# Substitutions at an antibody interface with a biotin-requiring enzyme

The target is a biotin-requiring enzyme from Actinomycetota, or possibly one domain of it: MAATVKLPKFGLTMEEATINEWVVGVGEAIEQGQTLATIESEKVEMELPSPASGIVAEHLVAVGETVPLGTPVAVIVADAAELESYEPRGG

The starting antibody Fv, with heavy and light chains each numbered sequentially, is: VH: EVQLVQSGAEVKKPGSSVKVSCKASGYTFTFNAMHWVRQAPGQGLEWIGEIFAFYDIIKYNQKFKDRATLTVDKSTSTAYMELSSLRSEDTAVYYCARRVRLGLLLILSVWGQGTLVTVSS VL: DIQMTQSPSSVSASVGDRVTITCKASQSIRKYLAWYQQKPGKSPKLLIYKASGLASGVPSRFSDSGSGTDFTLTISSLQPEDFATYFCQQIYYFPRTFGGGTKVEIK

The two are predicted to dock like this:
């Protein structure tokens, strides 16, 4: 079962965030809690950890793109079999 | 000003437990992981684990997983590290630490002052 | 666990000397390494994050290089306040392992 990573909602005044860096690349293994990306909102950089262990199947947002909080930004699949059958959602 | 203030030194007997507190001030408590690190006298640094309260994520060094417990109290901005079944080799200074990034190019590292835990019979 | 092999374990040096400290990771950690300075009786202090960024207030005589498995910290002209112990830490994988430390002492 694929896990979708979304930008969290930090508070009432923050409405969007920018992806500054993808720390773990597509096709790479990731452990739950490992930093997947760094994000920036209102000049504060924060770490975005993976909610699940597995393999990064897709980055849905490019570095430098600003999107609303709550936007899906990545997909994590459980293993290589799920990666092989994964259909890209595109960004 | 960002500060991490830890509880005072403790002397413990083997087999007992210790709970070290780490009170944060000056920044939002939840948006970065709180790390716990120890240093035995004259020795190097050893990572115990981290708690990322905003995401409810706790990671332990496997060496400590059965004995260490990391918690936070968000209402008091205080993190806790509890270590059970103490042994003499657990004698160390215990630190809490947090990275805080202000702006794109600045990185601050904030460490508590350390808590000496002495385990002796 | 990723092992971080730090060398030398100690170095005796004079003010003005160039000091180089190395860390080698047992597998690639890409650029995700931090360097710390610790003076006796004090908490560690972050010097460099992600092998490329000086922390706030760190003098420009500190620099680093490396990626993958091999990393160096260089102090270009040692000052009296630089006599301390230095640690590397990998911050890519769990657990967040440290190198064994390098004590820089007055010759």
């Amino acid at each position: 079962m694929a896990a979708t990573v979304k930008l969290p909602k930090f508070g009432l005044t923050m409405e969007e965030a920018t992806i500054n860096e993808w720390v773990v690349g597509v096709g790479e293994a990731i452990e739950q809690g490992q930093t997947l990306a760094t994000i920036e909102s209102e000049k504060v950089e924060m770490e975005l950890p993976s909610p699940a262990s597995g393999i990064v199947a897709e980055h849905l947002v490019a570095v430098g793109e600003t999107v609303p909080l709550g936007t899906p930004v990545a997909v994590i699949v459980a293993d290589a079999a799920e990666l092989e059958s994964y259909e890209p959602r595109g960004g | 000003e960002v500060q991490l203030v830890q509880s005072g030194a403790e002397v413990k007997k083997p087999g007992s437990s210790v709970k070290v507190s780490c009170k944060a001030s000056g920044y939002t408590f939840t948006f970065n992981a709180m790390h716990w690190v120890r240093q035995a006298p004259g020795q190097g640094l050893e990572w115990i684990g981290e708690i990322f309260a905003f995401y409810d994520i706790i990671k332990y060094n496997q060496k400590f997983k059965d004995r260490a417990t990391l918690t936070v109290d968000k209402s008091t901005s205080t993190a806790y590290m509890e270590l059970s079944s103490l042994r003499s080799e657990d004698t160390a200074v215990y630190y809490c630490a947090r990275r805080v990034r202000l702006g794109l190019l600045l990185i601050l590292s904030v460490w508590g002052q350390g808590t000496l835990v002495t385990v002796s019979s | 666990d990723i092992q971080m092999t730090q060398s030398p374990s100690s170095v005796s040096a004079s003010v003005g000397d160039r000091v180089t400290i190395t860390c080698k990771a047992s597998q690639s950690i890409r650029k995700y390494l931090a360097w710390y300075q610790q003076k006796p009786g004090k908490s560690p202090k972050l010097l460099i994050y992600k092998a490329s960024g000086l922390a706030s207030g760190v003098p420009s005589r500190f620099s680093d290089s490396g990626s993958g498995t091999d990393f160096t910290l260089t102090i270009s002209s040692l000052q009296p306040e630089d006599f301390a112990t230095y640690f590397c830490q990998q911050i890519y994988y769990f657990p967040r392992t440290f190198g064994g430390g390098t004590k820089v002492e007055i010759k």

All structures and binding effects described here are inferred by computation, not observed in experiments.

## Light CDR3 and the heavy-chain aromatics

Taken as a whole, the heavy L104S + light I91T + light F94S design may well bind far less tightly than the starting antibody, our baseline. Heavy L104 and light I91 have no steady target contacts, whereas light F94 rests against target E31, G33 and Q34. Serine is too small to cover that surface, a plausible cause, though the design cannot be placed reliably on the target.

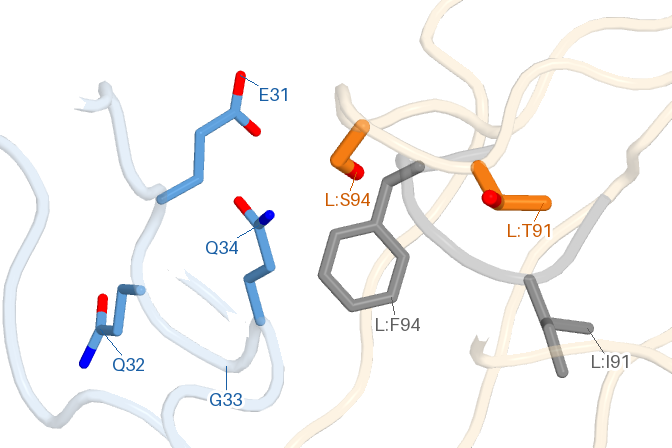
Light F94S and I91T beside target E31 to Q34, with old side chains gray, new ones orange and target residues blue. Dashes in these pictures mark polar contacts in a single prediction; the text follows the consensus of the predictions, so the two can differ.

If heavy F52L + heavy Y55F + light F94S is made, binding is predicted to be much poorer. In the baseline, heavy F52 lies against target E47 and P49, and heavy Y55 against target P8, L48 and P49. No dependable pose emerges. Removing rings at both heavy 52 and light 94 may cost too much packing, and the effect of the lost hydroxyl cannot be separated out.

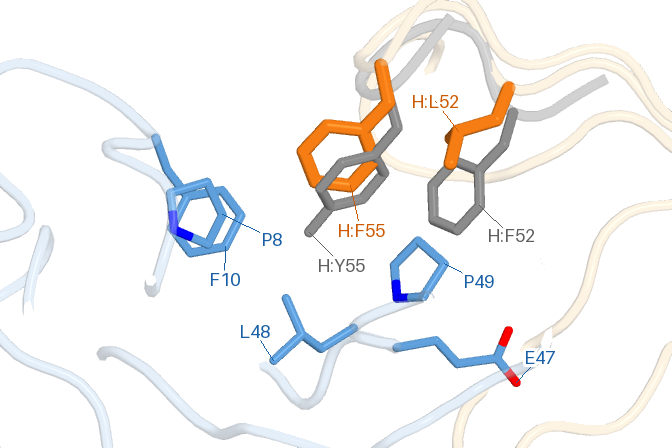
Heavy Y55F and F52L, laid onto the earlier pose, near target P8, E47, L48 and P49.

Swap in heavy F31W + heavy F52M + light Y32N and the antibody ends up a far weaker predicted binder. Heavy F31 originally meets target F10, while light Y32 covers target E21 and V23 and hydrogen-bonds to that glutamate. Asparagine may fall short of these partners, and the heavy substitutions reshape other contacts, but the new arrangement is too uncertain to assign blame.

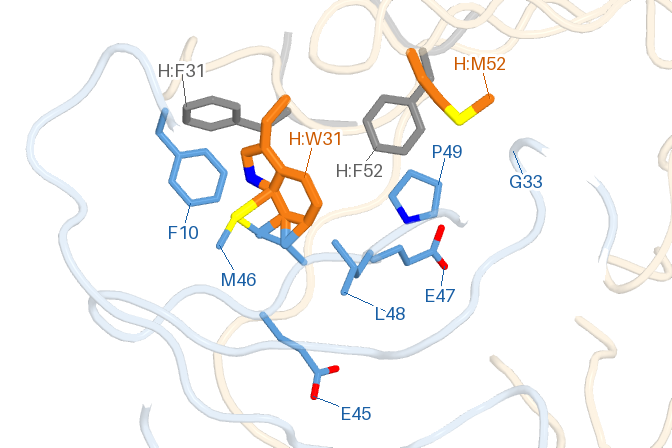
Heavy F31W and F52M near target F10, M46, E47 and P49.

For heavy F52I + heavy L104F + light Y92F, the model expects binding to hold, and the baseline stays. Heavy I52 keeps target P49 but lets go of E47, so a ring appears dispensable here. Light F92 preserves the packing with target V23 and V24 and the hydrogen bond to Q34, which comes from the antibody's backbone and needs no hydroxyl. Heavy 104 still has no steady partner.

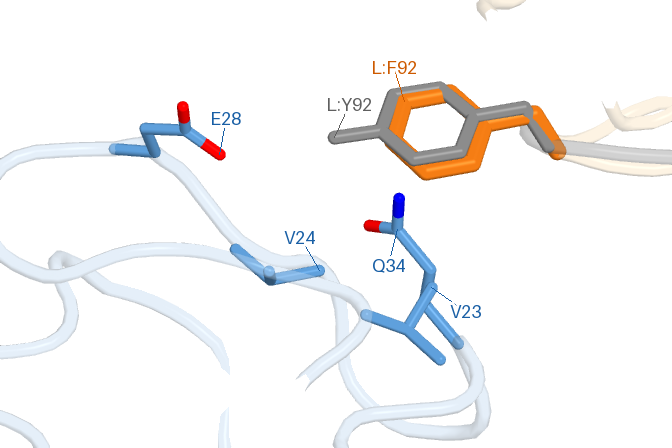
Light Y92F beside target V23, V24, E28 and Q34.

## Charged contacts and their neighbors

If heavy I57T + heavy K59S + heavy R101K is tested, it is expected to come out far behind the baseline. Heavy I57 sits against target G33 and P49, heavy K59 pairs with target E31 and bonds to the Q32 backbone, and heavy R101 pairs with target E45. Serine cannot form a salt bridge, and threonine offers less nonpolar surface. Either loss could matter, though no trustworthy pose is available to check.

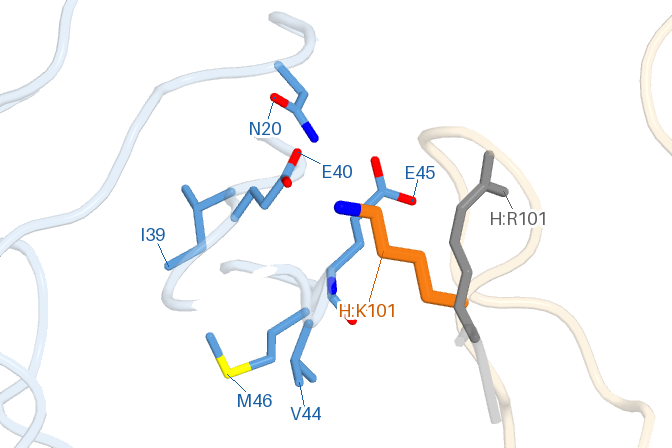
Heavy R101K, laid onto the earlier pose, near target N20, E40 and E45.

Taken together, heavy F54E + heavy Y55F + light Y92R is predicted to bind far less tightly than the baseline. Heavy F54 normally nestles against target P8 and F10. The new geometry is unresolved, but glutamate is a reasonable suspect, since burying a charge against nonpolar rings strips away its water without supplying a partner.

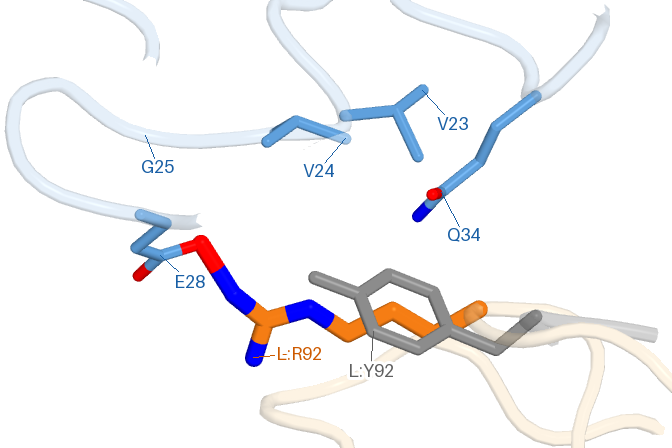
Light Y92R beside target V23, V24, E28 and Q34.

If heavy F31Y + heavy L104K + light Y92K is made, predicted binding is comparable, and the baseline is kept. Heavy Y31 shifts from target F10 to M46, and heavy K104 finds no lasting contact. Light K92 gives up target V23 and V24, keeps its backbone bond to Q34 and gains a salt bridge with E28. Meanwhile, the bridges from light R30 to target E28 and heavy R101 to target E45 disappear, so gains and losses may cancel.

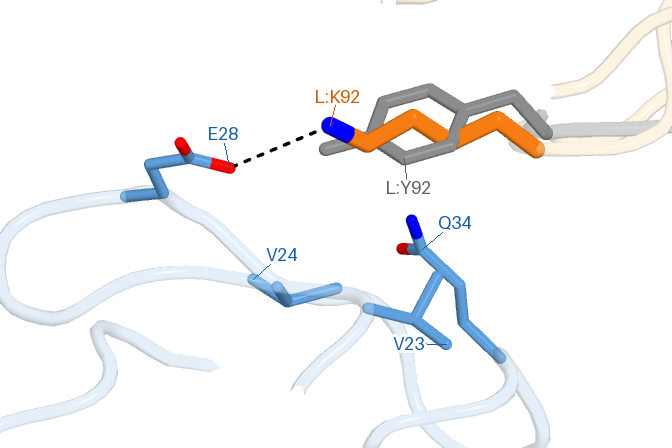
Light Y92K beside target V23, V24, E28 and Q34.

Swap in heavy I57L + heavy K59H + light K31Y and the computed result is a much weaker binder. The replaced lysines form salt bridges, heavy K59 with target E31 and light K31 with target E21. Tyrosine is neutral and histidine mostly so, which suggests that lost charge pairing is costly. With no settled pose, the leucine's effect is unknown.

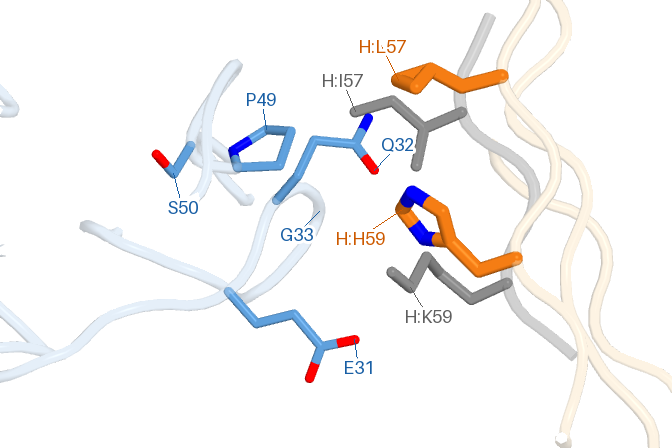
Heavy K59H and I57L, laid onto the earlier pose, near target E31, Q32, G33 and P49.

For heavy L104V + light R30Q + light F94Y, the model expects binding to fall steeply. Light R30 bonds to the backbone of target V23 and pairs with E28, and glutamine lacks the charge for that pairing. Tyrosine keeps the ring at light 94 but adds a hydroxyl that may fit poorly near target G33. Both explanations are tentative because the design's placement is unclear.

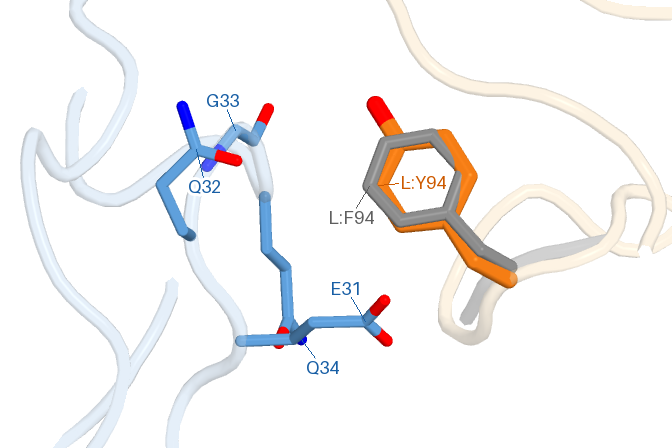
Light F94Y, laid onto the earlier pose, beside target E31 to Q34.

## The heavy loops around target F10, E45 and P49

If heavy F29L + heavy Y55F + heavy R99K is tested, it is expected to come out ahead, and it becomes the baseline. Heavy F55 retains target P8, L48 and P49, nonpolar partners that suit a ring without a hydroxyl. Its earlier poor showings may therefore reflect the accompanying substitutions. Heavy L29 makes no steady contact, and heavy K99 only grazes target E47 where arginine formed a salt bridge. These contacts do not explain the gain.

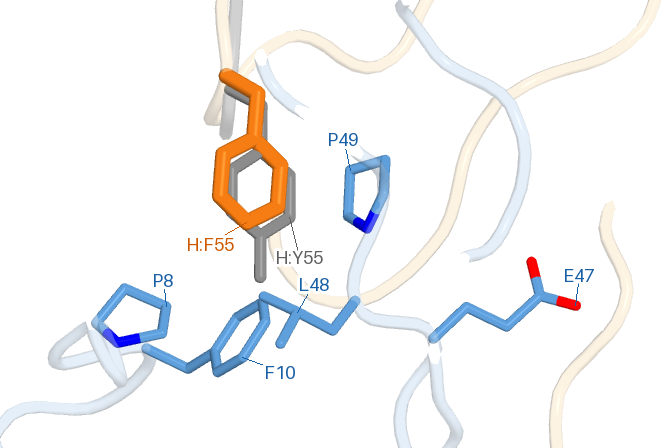
Heavy Y55F beside target P8, F10, L48 and P49.

Taken as a set, heavy F54W + heavy R101T + heavy L104H is predicted to bind more tightly than the baseline, and is carried forward. Heavy W54 concentrates on target F10, where phenylalanine spanned P8, K9 and F10. Heavy T101 stays against target E45 but trades the salt bridge for a hydrogen bond between backbones. Heavy H104 begins to brush target N20 and E40. A shorter residue at heavy 101 may let the loop approach the target strand, although no substitution can be credited alone.

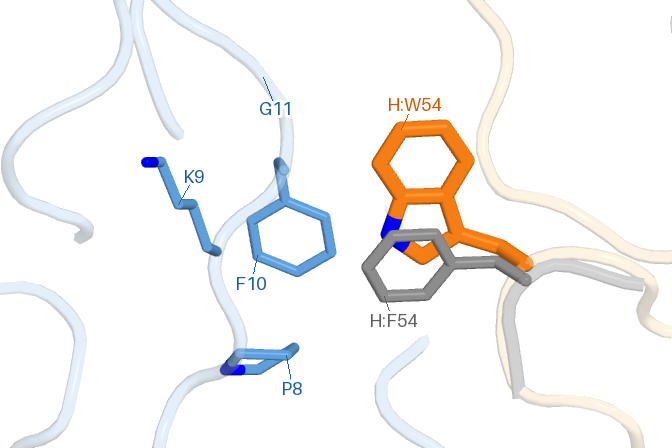
Heavy F54W beside target P8, K9, F10 and G11.

If heavy I57L + heavy V100A + heavy S109D is made, modelled binding is better, and this design becomes the baseline. Heavy L57 adds target Q32 to its contacts with G33 and P49. Heavy 100 and 109 have no steady target contact before or after, but may influence loop shape. Elsewhere, heavy K99 gains packing with target E47 and a hydrogen bond to T35, and heavy F31 exchanges target M46 for G11. Heavy F55 loses target L48 and heavy T101 loses its backbone bond, so the benefit seems to come from a broader adjustment.

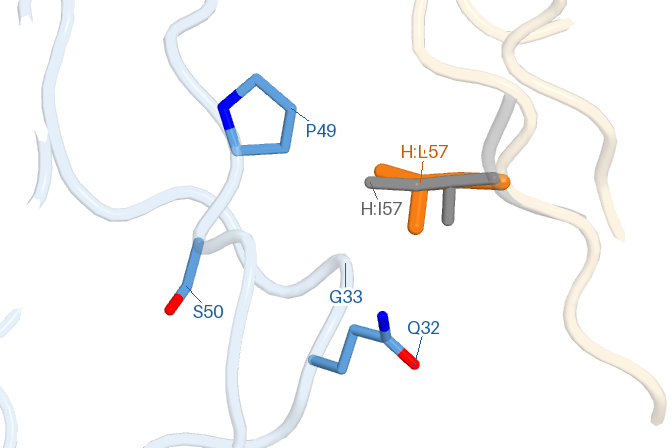
Heavy I57L beside target Q32, G33, P49 and S50.

## Ring contacts across both chains

Swap in heavy F55V + light K31Y + light Y93H and the antibody ends up a far weaker predicted binder. Heavy V55 keeps target P8 and P49 but no longer reaches F10, and heavy F31 loses target G11. Light Y31 replaces the salt bridge to target E21 with a hydrogen bond, while light 93 remains marginal at target Q34. Reduced packing and lost charge pairing are both plausible causes.

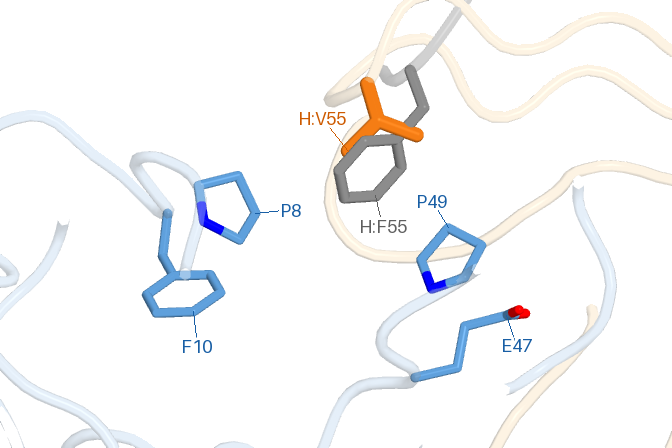
Heavy F55V beside target P8, F10, E47 and P49.

For heavy F31I + heavy H104R + light F94V, the model expects binding to drop sharply. In the current baseline, heavy H104 lies against target N20 and E21 and hydrogen-bonds to E45, a fit that the longer arginine may not reproduce. The other substitutions put branched side chains where flat rings meet target F10 and G33. Shape could matter at each site, but the new contacts cannot be read reliably.

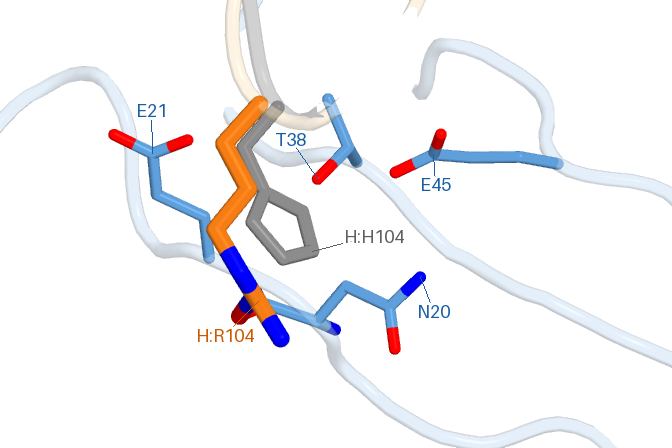
Heavy H104R beside target N20, E21, T38 and E45.

If heavy F52T + heavy L106I + light R96K is tested, it is expected to finish far behind the baseline. Heavy 52 loses target E47 and P49, heavy 106 loses target T35, and light 96 loses its faint contact with target G33. Hydrogen bonds from heavy K99 to target T35 and light Y92 to target V23 also vanish, and some new packing elsewhere apparently fails to compensate. Threonine may be too small and polar for a site that tolerated isoleucine.

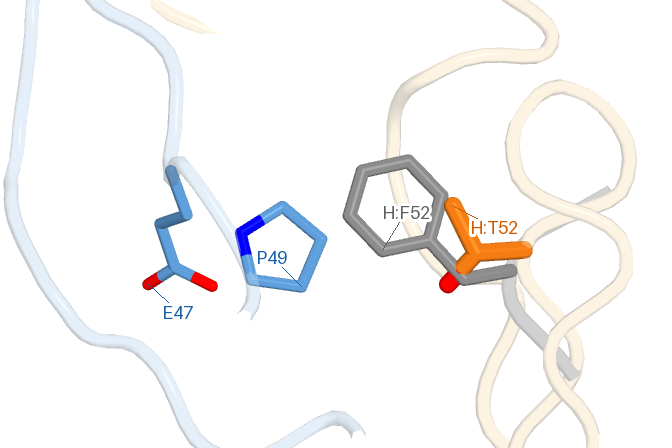
Heavy F52T beside target E47 and P49.

Taken together, heavy L102I + heavy L106N + light F94E is predicted to bind much less tightly than the baseline. Heavy L102 only skims target E45, but heavy L106 rests on target T35, and asparagine makes that position polar. Glutamate at light 94 removes the ring and could repel target E31. The model finds no convincing placement.

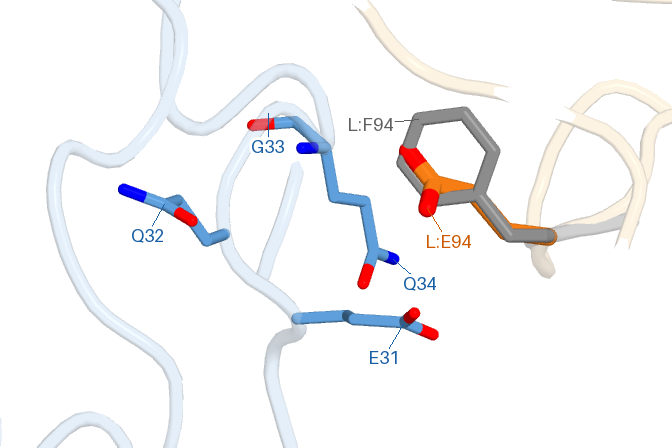
Light F94E, laid onto the earlier pose, beside target E31 to Q34.

If heavy F31K + heavy F52Y + light F94D is made, binding is expected to be far poorer. Lysine brings a charge where heavy F31 meets target F10 and G11, and tyrosine adds a hydroxyl near target E47 and P49. Aspartate again puts an acid near target E31. The pose is uncertain, but the recurring losses point toward a need for light F94.

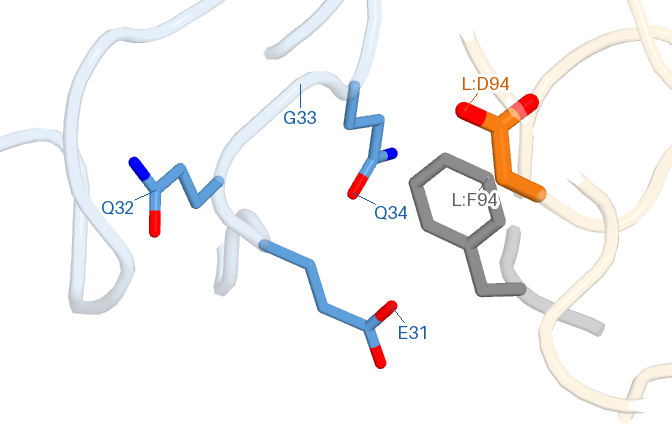
Light F94D beside target E31 to Q34.

Swap in heavy W54F + heavy K99R + heavy T101R, all starting residues, and the predicted binder is weaker than the baseline. Heavy F54 spreads over target P8, K9, F10 and M46 but lacks tryptophan's hydrogen bond to the K9 backbone. Heavy R99 keeps the salt bridge to target E47 but loses the bond to T35. Heavy R101 gains bridges to target E21 and E45, while heavy F52 and F55 lose target P49 and F10, respectively. Extra salt bridges apparently need not outweigh lost hydrogen bonds and shifted packing.

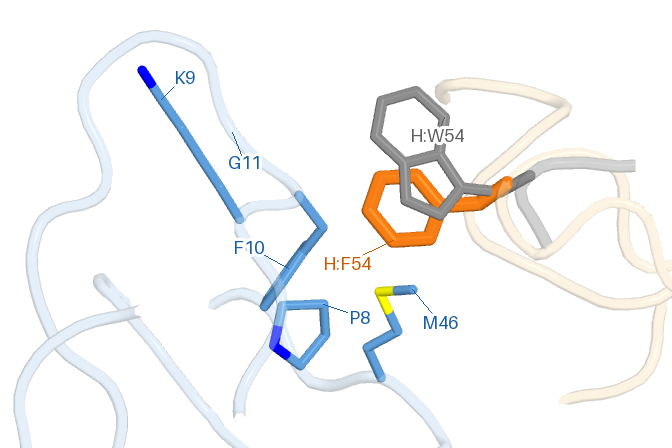
Heavy W54F beside target P8, K9, F10 and M46.

## The whole interface

The best design carries heavy F29L + F54W + Y55F + I57L + R99K + V100A + R101T + L104H + S109D, with the light chain unchanged. It has a confidently modelled interface and is predicted to bind far better than the start.

Its sequence is: VH: EVQLVQSGAEVKKPGSSVKVSCKASGYTLTFNAMHWVRQAPGQGLEWIGEIFAWFDLIKYNQKFKDRATLTVDKSTSTAYMELSSLRSEDTAVYYCARKATLGHLLILDVWGQGTLVTVSS VL: DIQMTQSPSSVSASVGDRVTITCKASQSIRKYLAWYQQKPGKSPKLLIYKASGLASGVPSRFSDSGSGTDFTLTISSLQPEDFATYFCQQIYYFPRTFGGGTKVEIK

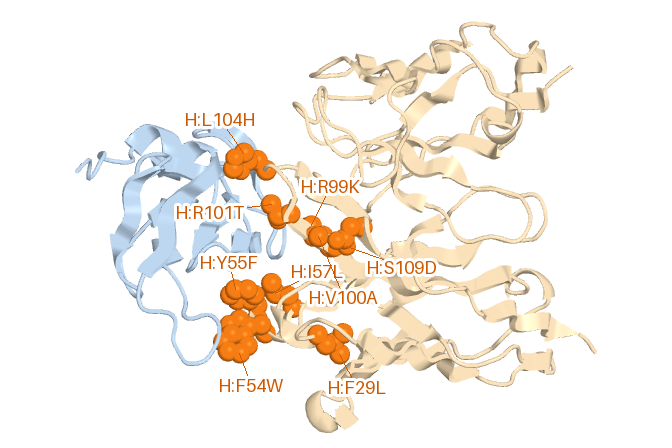
The final complex, with the target pale blue, the antibody pale orange and side chains that differ from the start as orange spheres.

The predictions favor a nonpolar cover over target P8, F10 and P49, supplied by heavy F31, F52, W54, F55 and L57, with tryptophan also bonding to the target backbone. They favor phenylalanine at light 94, against target E31, G33 and Q34. Every design replacing it fares far worse, though none changes it alone. Light 92 is more tolerant, accepting phenylalanine or lysine while keeping its backbone bond.

Around this packing, the favored design sets lysines at heavy 59, heavy 99 and light 31 against target E31, E47 and E21, respectively, with light Y32 also bonding to target E21. Near target E45, it uses the compact, polar heavy T101 and H104.

The predictions argue against acids at heavy 54 or light 94, small side chains at heavy 52 or 55, and neutralizing heavy K59 or light K31. Because all these substitutions come in groups, the preferences are best supported in combination.